Antibody substitutions against a HicA family toxin

The starting design was an antibody Fv modelled against a type II toxin-antitoxin system HicA family toxin from Gammaproteobacteria. Its heavy chain lay across the target's strands and neighbouring loops, while its light chain reached onto a helical face. All structures and binding effects were evaluated by computer, and none was measured.

Target sequence: MNAKLDIQKTIEQLQQRKTNLCCEEVKSLLQSLGFEVRDGNRGGHKIFVHRGLPSFLSSSFNCGHGKNPEIKPAYIGKIIQVLKQYHDELEAYLEKTS

Starting design: VH: EVQLQQSGPELVQPGASVKISCKTSGYTFEDYAMHWVKQSHGKSLEWIGGIEPYYGGTSYKQSFKDKATLTVDKSSSTAYMELNSLTSEDSAVYYCATDQFDYWGQGTLVTVSA VL: DILLTQSPAILSVSPGERVSFSCRASQSIDGLLHWFQQRINGSPRLLIEYADDLLSGIPSRFSGSGSGTDFTLTINSVESEDIADYYCQQSFHQSLTFGSGTKLEIK

In silico complex, binder last:
């Protein structure tokens, strides 16, 4: 399995679809890279964490209301930044667990 | 209702250590990170670091990594920050805050006297 | 570290006036900027997250805008309870930074 390619592919999907990504799609993309996604304390908020990234604490995104609502681009930007900032740790984790 | 209750003010001597507590209630403690923030008198807010209690991960601002130590006690839903080798420059109000900064403790004043 | 420059340092206005607070980032941070209010002797209070998302319980006279490097917090009709310091914060990097703050005074 090519962890570097998988991360790169996810970043590209997030960038290309930044205005058309729904909550369940984002959750699935994060989970495919080993993130855990939890409900936050505020309605619609999701918190994501990763047990294999020792430097990463947590981050969040907000799902709107309704059936599988689209996520605001600013939250997608945050997710992209997390993937870029922790790329090396994430790559190491995915290579070890493949 | 989410609440963060910090320990009381500290008056300490240079070179000493202090350990500030932040007791939480109203949410699942181990599911969310905790941040610590410094505010010196008349100055802006300065992020110190954070701790993720579920996996035990920490992250520190570079300038604080040799100054502050963050820990948690899951059984009491309490976060701690220890400051070592105190100097007058460490005199400040210190806050704990939840991972999205939507809930803050009341602050703990630390005064380092000569 | 990402520097956040807030201007002006002090805003002095009459009740009912519209005011705007400026925050400029040293690099693009997309929309990853948040606004806080701190009243005298109080803890910081989150007003707006992700540039323009107003938190529940914050009065609708507050709003935020901007992306990239230039961000604005606006109060469309200032009330006496709005006397406070206002800070911006970026979360583009996990090494979080706050702006220097803008003090709001009522004439």
């Amino acid at each position: 399995m090519n962890a570097k390619l998988d991360i790169q592919k996810t970043i590209e999907q997030l960038q290309q679809r930044k205005t058309n990504l729904c909550c369940e799609e984002v959750k699935s993309l994060l989970q495919s890279l080993g993130f855990e996604v939890r409900d936050g304390n505020r309605g619609g908020h999701k918190i994501f964490v990763h047990r294999g990234l020792p430097s990463f604490l947590s981050s969040s995104f907000n799902c709107g209301h309704g059936k599988n609502p689209e996520i605001k681009p600013a939250y997608i930007g945050k997710i992209i930044q997390v993937l870029k900032q922790y790329h090396d740790e994430l790559e190491a984790y995915l290579e070890k667990t493949s | 209702e989410v609440q963060l209750q910090q320990s009381g003010p500290e008056l300490v001597q240079p070179g000493a250590s202090v350990k500030i507590s932040c007791k939480t209630s109203g949410y699942t403690f181990e599911d969310y990170a905790m941040h610590w923030v410094k505010q010196s008198h008349g100055k802006s807010l300065e992020w110190i670091g954070g701790i993720e209690p579920y996996y035990g991960g920490t992250s520190y601002k570079q300038s604080f990594k040799d100054k502050a130590t963050l820990t948690v006690d899951k059984s009491s839903s309490t976060a701690y920050m220890e400051l070592n080798s105190l100097t007058s420059e460490d005199s400040a109000v210190y806050y704990c805050a939840t991972d999205q900064f939507d809930y803050w403790g009341q602050g703990t004043l630390v005064t380092v006297s000569a | 570290d990402i520097l956040l420059t807030q201007s002006p340092a002090i805003l002095s206005v009459s009740p009912g006036e519209r005011v705007s607070f400026s925050c400029r980032a040293s690099q693009s941070i997309d929309g990853l900027l948040h606004w806080f209010q701190q009243r005298i002797n109080g803890s910081p209070r989150l007003l707006i997250e992700y540039a323009d998302d107003l938190l529940s319980g914050i009065p609708s006279r507050f709003s935020g805008s901007g992306s990239g490097t230039d961000f604005t917090l606006t109060i469309n009709s200032v009330e006496s309870e709005d006397i406070a310091d206002y800070y911006c914060q970026q979360s583009f990097h996990q090494s979080l930074t706050f702006g220097s703050g803008t003090k709001l005074e009522i004439k």

Numbering runs sequentially along each chain. Binder residues are labelled heavy or light, and unlabelled residues belong to the target.

At the outset, heavy CDR-H2 rested against Arg51 and Leu57, and CDR-H3 hydrogen-bonded to Ser58 and Ser60. Heavy Asp102 and light Glu49 formed salt bridges with Arg42, as did light Asp52 and Asp53 with Lys72. Light CDR-L3 met the helix at Lys78 and Gln81. This design was the first running best.

The first round put isoleucine in place of heavy Tyr32 and asparagine in place of heavy Asp99. The variant was predicted to bind about as well as the running best. The isoleucine kept the contact with Ile47 but could not hydrogen-bond to the Asp39 backbone. The asparagine still bonded to Ser58 and added a bond to its backbone, perhaps compensating.

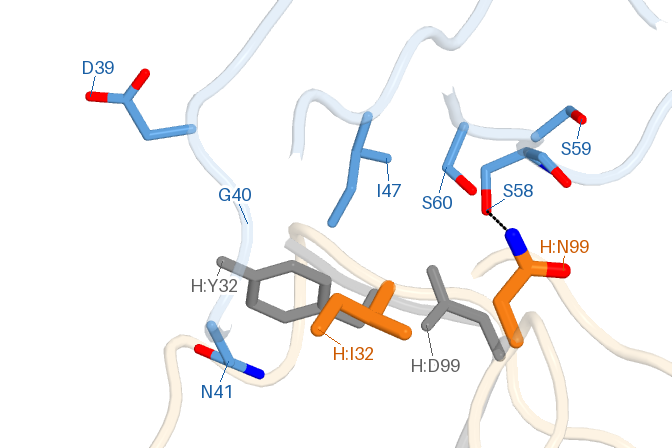
Heavy Tyr32 to isoleucine and Asp99 to asparagine near Asp39, Ile47 and Ser58, with old side chains gray, new ones orange and target residues blue. Dashes in these pictures mark polar contacts in a single prediction; the description keeps to bonds found in a majority of the models.

Round two grafted on phenylalanine in place of heavy Tyr32 and light Tyr50, and tyrosine in place of light Ser91 and Phe92, leaving the modelled grip about unchanged. Heavy Phe32 traded the Asp39 hydrogen bond for broader contact along Asp39 to Asn41. The light substitutions preserved their contacts with the helix, suggesting that the removed hydroxyls were dispensable.

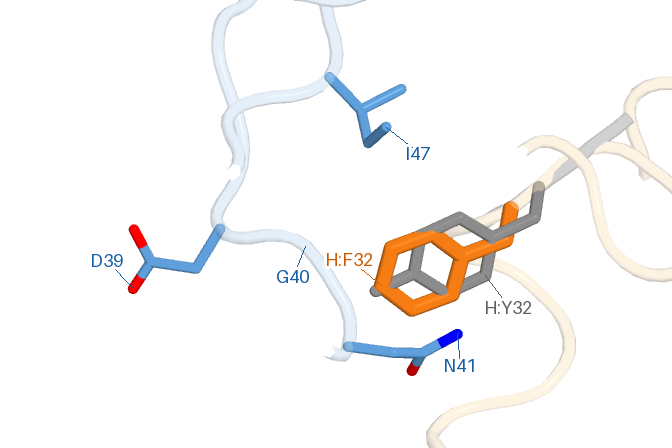
Heavy Tyr32 to phenylalanine beside Asp39, Gly40, Asn41 and Ile47.

With tryptophan in place of heavy Tyr54, asparagine for heavy Asp99, glutamine for light Phe92 and alanine for light Gln94, predicted binding in round three was poorer. The tryptophan reached Arg51, but light Gln92 only grazed Gln81, and the alanine gave up hydrogen bonds to Tyr86 and the Ser55 and Leu57 backbone. Thinning CDR-L3 plausibly cost more than the tryptophan added.

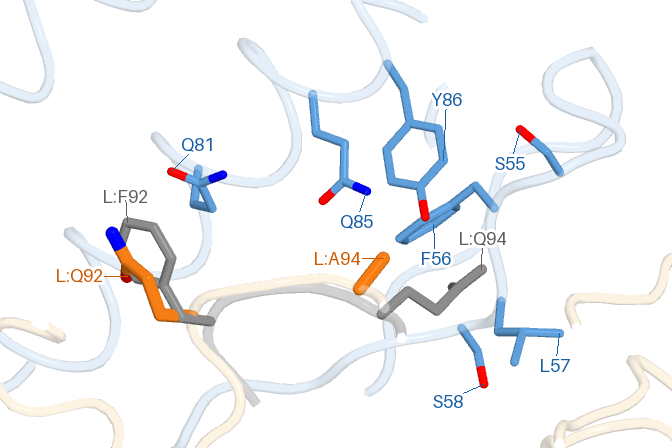
Light Gln94 to alanine and Phe92 to glutamine near Ser55, Leu57, Gln81 and Tyr86.

Round four introduced leucine in place of heavy Gly50, isoleucine for heavy Thr58 and light Tyr50, and histidine for heavy Ser59, and the model showed looser binding. The leucine gained contact with Leu57, but light Ile50 left Ala74 for Lys72, and light-chain hydrogen bonds to Ser55, Tyr75 and Lys78 disappeared. Either crowding near Leu57 or losing the flat ring against the helix could have been responsible.

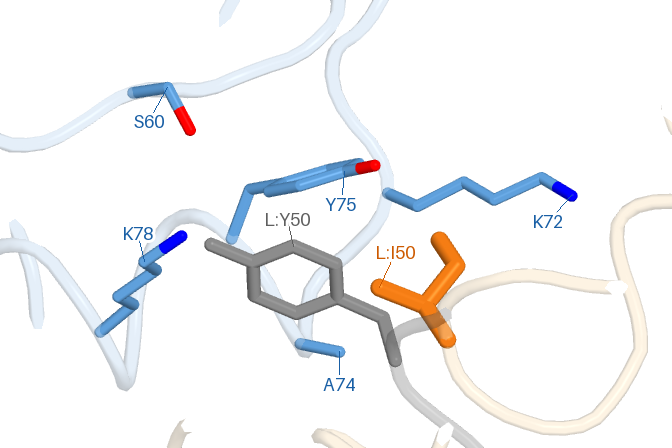
Light Tyr50 to isoleucine beside Lys72, Ala74 and Tyr75.

After round five put valine in place of heavy Gly50, tryptophan for heavy Asp102 and tyrosine for light His93, computed binding was weaker. The tryptophan touched Arg42, His45, Ile47 and Ser60 but forfeited the Arg42 salt bridge. The valine met Leu57, the tyrosine found no lasting partner, and the whole pose shifted. The added bulk may have unseated the Fv.

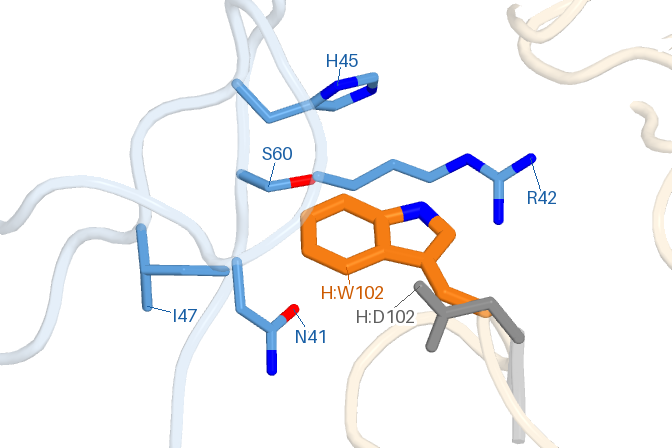
Heavy Asp102 to tryptophan among Arg42, His45, Ile47 and Ser60.

The round six variant, with histidine in place of heavy Gly57 and tryptophan in place of light Phe92, was predicted to bind more tightly and became the running best. Where glycine had hardly reached the target, histidine lay along the loop and hydrogen-bonded to the backbone of Arg51, Leu53 and Phe56. A polar ring suits such exposed backbone. The tryptophan kept an aromatic face against Gln81, and neither substitution was tested alone.

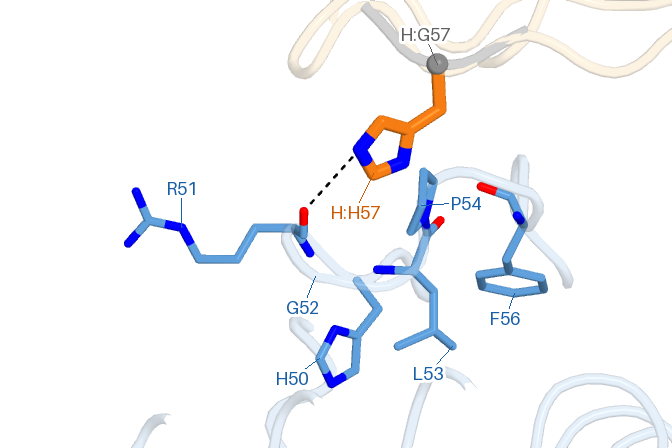
Heavy Gly57 to histidine beside Arg51, Leu53, Pro54 and Phe56.

In round seven, grafting on glutamine in place of heavy Gly50, phenylalanine for heavy Tyr54 and glutamate for heavy Asp99 greatly loosened the modelled grip. The glutamine pressed against Leu57, the phenylalanine stayed peripheral, and the glutamate retained the Ser58 bond. However, heavy Glu52 lost a salt bridge to Arg38 and heavy His57 its bond to Arg51, suggesting that the longer side chains disturbed CDR-H2.

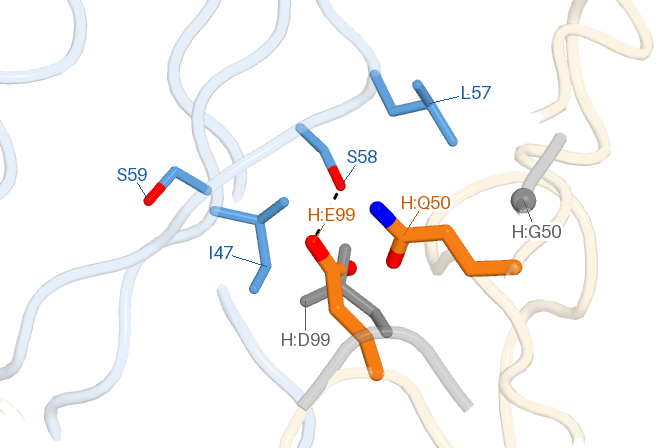
Heavy Asp99 to glutamate and Gly50 to glutamine near Leu57 and Ser58.

Round eight put glutamate in place of heavy Asp31 and Tyr54, leucine for heavy Glu52 and phenylalanine for heavy Tyr55. Binding was expected to be better, and all four were carried forward. Heavy Glu31 kept its Arg38 contacts, while heavy Glu54 formed salt bridges with Arg38 and Arg51 despite sitting near the like-charged Glu36. Heavy Leu52 surrendered its salt bridge and heavy Phe55 its Glu36 hydrogen bond, but both lay against Val49. The combination seemingly matched nonpolar side chains to the Val49 and Leu57 patch and moved the charge to its rim.

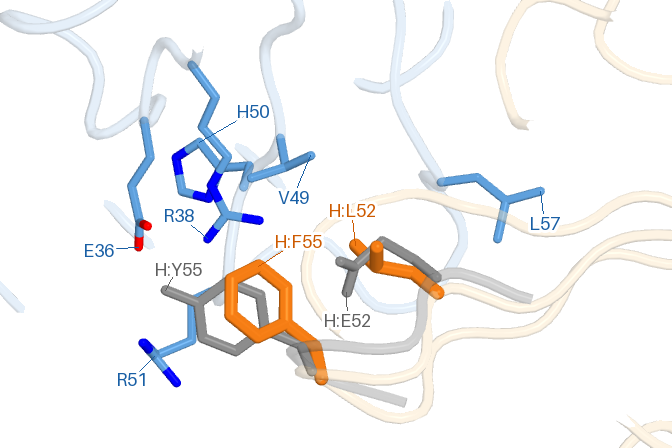
Heavy Tyr55 to phenylalanine and Glu52 to leucine near Arg38, Val49, Arg51 and Leu57.

When round nine introduced serine in place of heavy Gly50 and Leu52, and leucine for heavy Phe55, predicted binding loosened. Heavy Ser50 added little, the smaller residues at heavy 52 and 55 both lost Val49, and heavy His57 came away from Arg51. Uncovering the nonpolar patch was a likely cost.

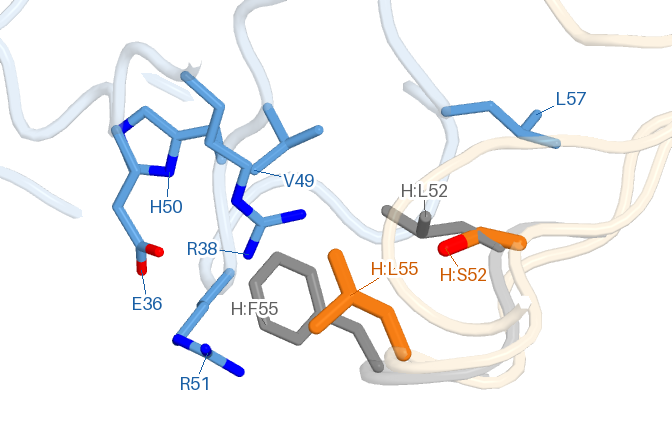
Heavy Phe55 to leucine and Leu52 to serine near Val49, Arg51 and Leu57.

After phenylalanine in place of heavy Ser59, valine for light Asp30 and methionine for light Leu32 in round ten, computed binding was about the same. The phenylalanine simply kept the Leu57 contact. The valine exchanged a Lys18 salt bridge for contact with Ala74, and the methionine spread from Lys78 to Ala74 and Tyr75, so gains and losses may have balanced.

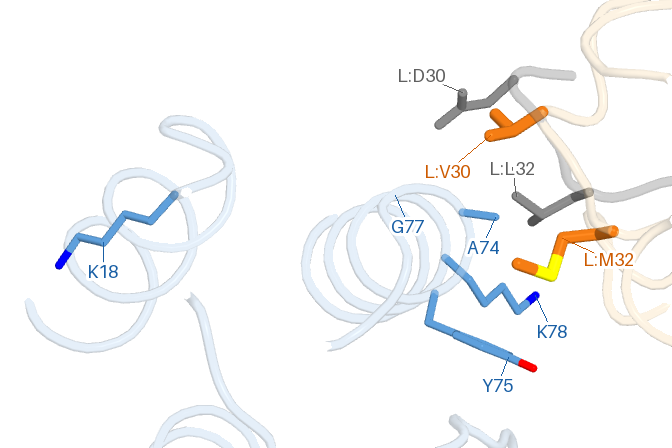
Light Leu32 to methionine and Asp30 to valine near Lys18, Ala74, Tyr75 and Lys78.

The round eleven variant had alanine in place of light Leu32, asparagine for light His93 and proline for light Ser95. It was predicted to bind more tightly and became the running best. The asparagine hydrogen-bonded to Gln81, whereas histidine had only brushed Gln85. Neither the alanine nor the proline held a contact, though proline may have stiffened CDR-L3. Elsewhere light Asp53 gained a bond to Asn62 while heavy-chain bonds to Phe56 and Ser58 lapsed, so contacts explained the gain only partly.

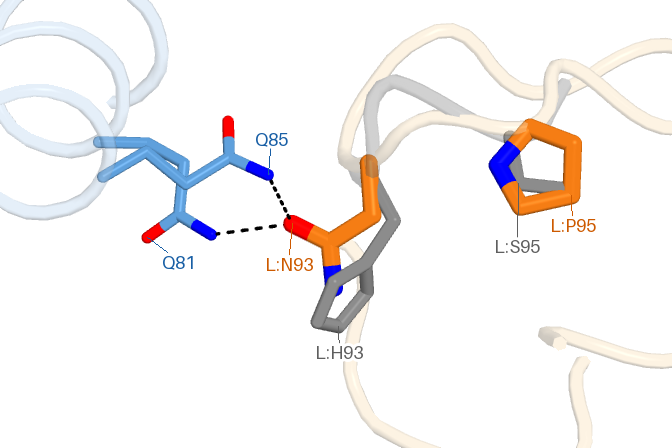
Light His93 to asparagine and Ser95 to proline near Gln81 and Gln85.

Grafting on glutamate in place of heavy Ala33 and tyrosine in place of heavy Gly50 in round twelve sharply loosened the modelled grip. Both formed new hydrogen bonds, to Ser58 and the Pro54 backbone respectively, but heavy Leu52 lost Leu57 and heavy His57 lost Leu53. Large side chains here probably displaced their neighbours, and burying a charge may have added to the cost.

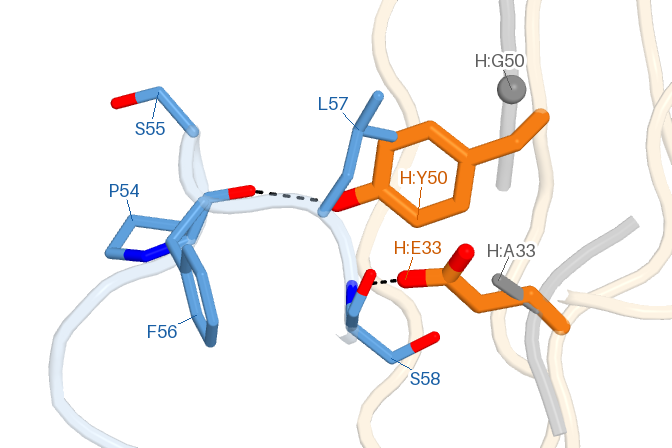
Heavy Ala33 to glutamate and Gly50 to tyrosine near Pro54, Leu57 and Ser58.

With isoleucine in place of light Leu55 and glutamate in place of light Gln94, round thirteen was expected to bind comparably. The isoleucine kept the Arg42 contact. By then light Gln94 only skimmed the target, as did the glutamate, so little seemed at stake.

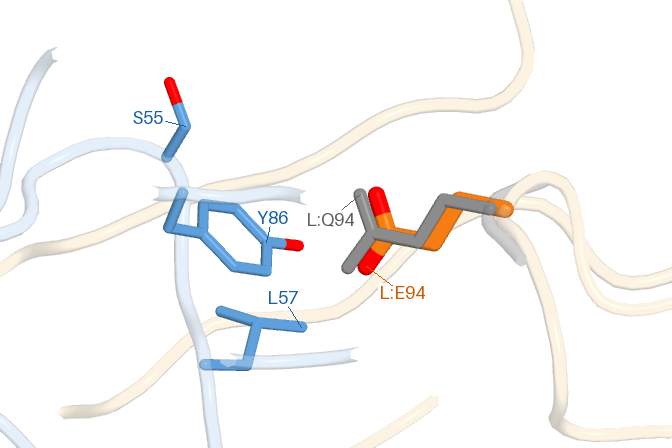
Light Gln94 to glutamate near Ser55, Leu57 and Tyr86.

Round fourteen introduced tyrosine in place of heavy Glu31 and aspartate in place of heavy Gln100 and light Asn93, and predicted binding held steady. The bond from heavy 31 to Arg38 used the binder's backbone and survived. Heavy Asp100 kept the Ser60 bond and traded Ile47 for His45, while light Asp93 switched its bond from Gln81 to Gln85.

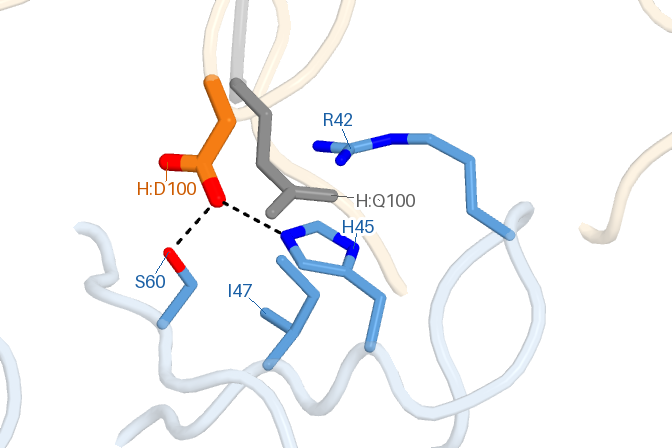
Heavy Gln100 to aspartate near His45, Ile47 and Ser60.

After isoleucine in place of heavy Tyr32 and aspartate in place of light Glu49 in round fifteen, computed binding was much the same. The isoleucine again lost the Asp39 bond. The shorter acid, a framework residue, still reached Arg42 and His45, suggesting that its carboxylate mattered more than its length.

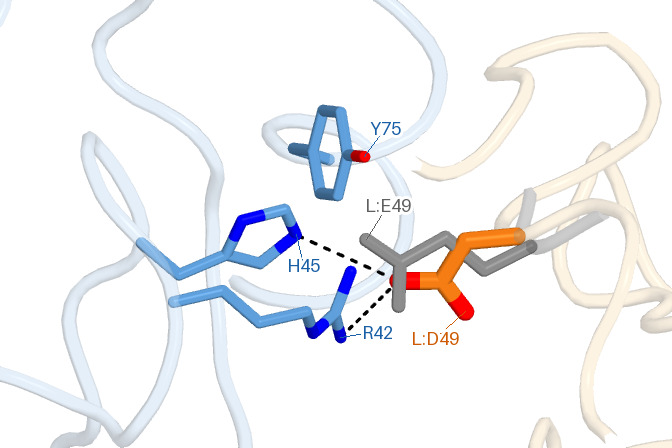
Light Glu49 to aspartate beside Arg42 and His45.

The round sixteen variant, with tyrosine in place of heavy Glu54 and methionine in place of heavy Phe55, was predicted to match the running best. The tyrosine replaced the Arg38 salt bridge with a hydrogen bond to Arg51 and removed the like charge near Glu36. Methionine covered Val49, His50 and Arg51 as phenylalanine had, so reach appeared more important than aromaticity.

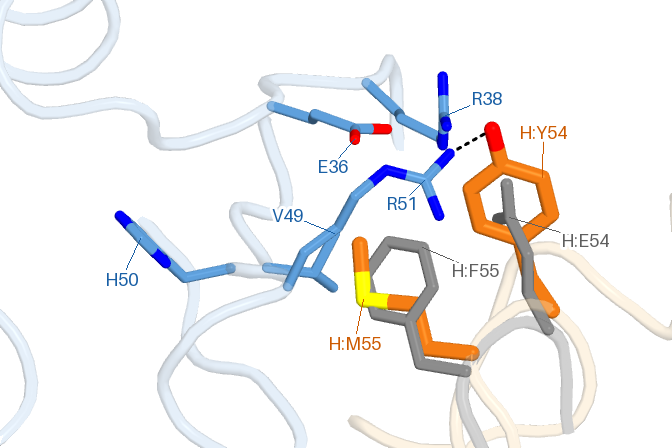
Heavy Phe55 to methionine and Glu54 to tyrosine near Glu36, Arg38, Val49 and Arg51.

In round seventeen, grafting on isoleucine in place of heavy Tyr32, valine for heavy Thr58 and glutamate for light Asp53 left the modelled grip essentially unchanged. The isoleucine and valine made only glancing contact. The glutamate kept bonds to Asn62 and Tyr75 but lost the Lys72 salt bridge, perhaps tolerably because light Asp52 also paired with that lysine.

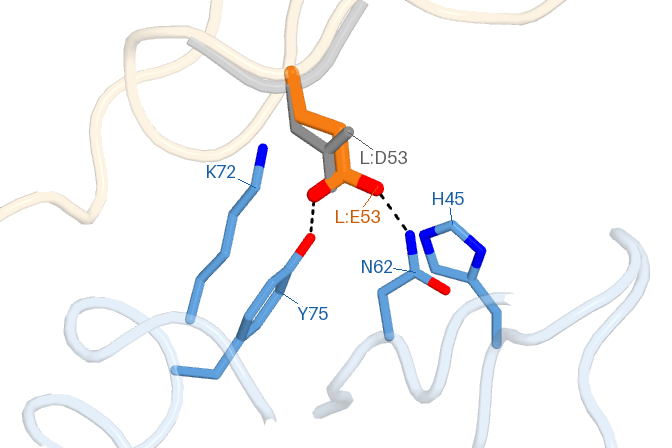
Light Asp53 to glutamate near Asn62, Lys72 and Tyr75.

With valine in place of heavy Leu52 and threonine in place of heavy His57, round eighteen was expected to bind comparably. The valine lost Val49, and the threonine kept only Pro54, dropping the backbone bonds. Heavy Glu54 regained a salt bridge to Arg51, but the contacts did not fully explain this tolerance, which cautioned against crediting round six to histidine alone.

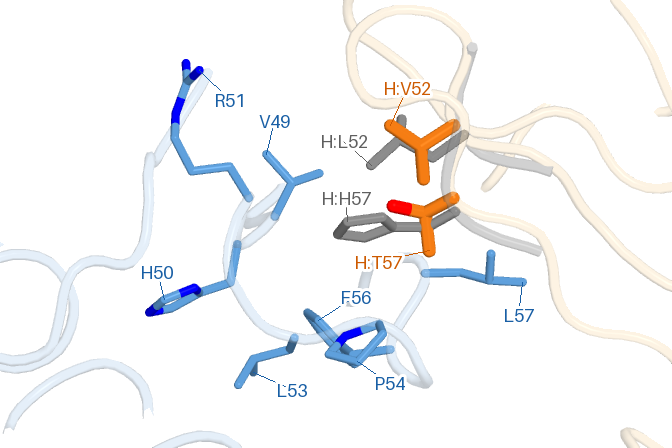
Heavy His57 to threonine and Leu52 to valine near Val49, Arg51, Leu53 and Pro54.

The overall best was the round eleven design, which also carried the substitutions from rounds six and eight. It was predicted to bind far better than the start, with a confidently modelled interface.

Final design: VH: EVQLQQSGPELVQPGASVKISCKTSGYTFEEYAMHWVKQSHGKSLEWIGGILPEFGHTSYKQSFKDKATLTVDKSSSTAYMELNSLTSEDSAVYYCATDQFDYWGQGTLVTVSA VL: DILLTQSPAILSVSPGERVSFSCRASQSIDGALHWFQQRINGSPRLLIEYADDLLSGIPSRFSGSGSGTDFTLTINSVESEDIADYYCQQSWNQPLTFGSGTKLEIK

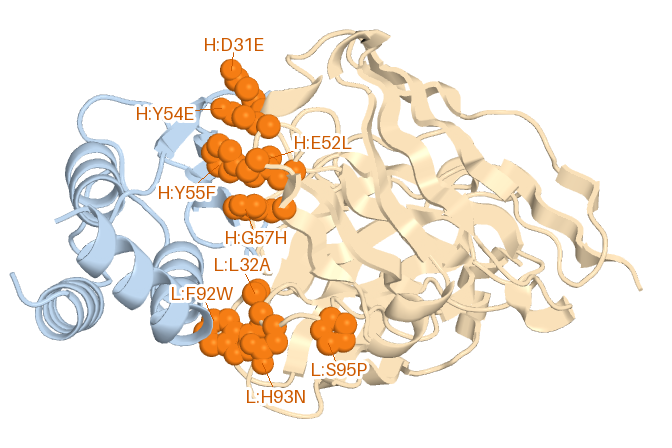
The whole final complex, with the target pale blue, the binder pale orange and side chains that differ from the start as orange spheres.

On the heavy chain, the predictions favored nonpolar cover for Val49 and Leu57: leucine or valine at heavy 52, with phenylalanine or methionine at heavy 55. Polar partners suited the surroundings, with glutamate or tyrosine at heavy 54 for the arginines, histidine or threonine at heavy 57, and a hydrogen-bonding side chain at heavy 100 for Ser60. They also favored keeping acids at heavy 102 and light 49 for Arg42 and at light 52 and 53 near Lys72, aromatics at light 50 and 92 against the helix, and a small polar residue at light 93.

The clearest thing to avoid was replacing heavy Gly50. Every variant that did so was predicted to bind less well, although each carried other substitutions. Bulk at heavy 33 or 102, shrinking heavy 52 and 55 together, and trimming light 92 and 94 together also accompanied predicted losses. New contacts near Leu57 tended not to pay when they came at the expense of existing ones.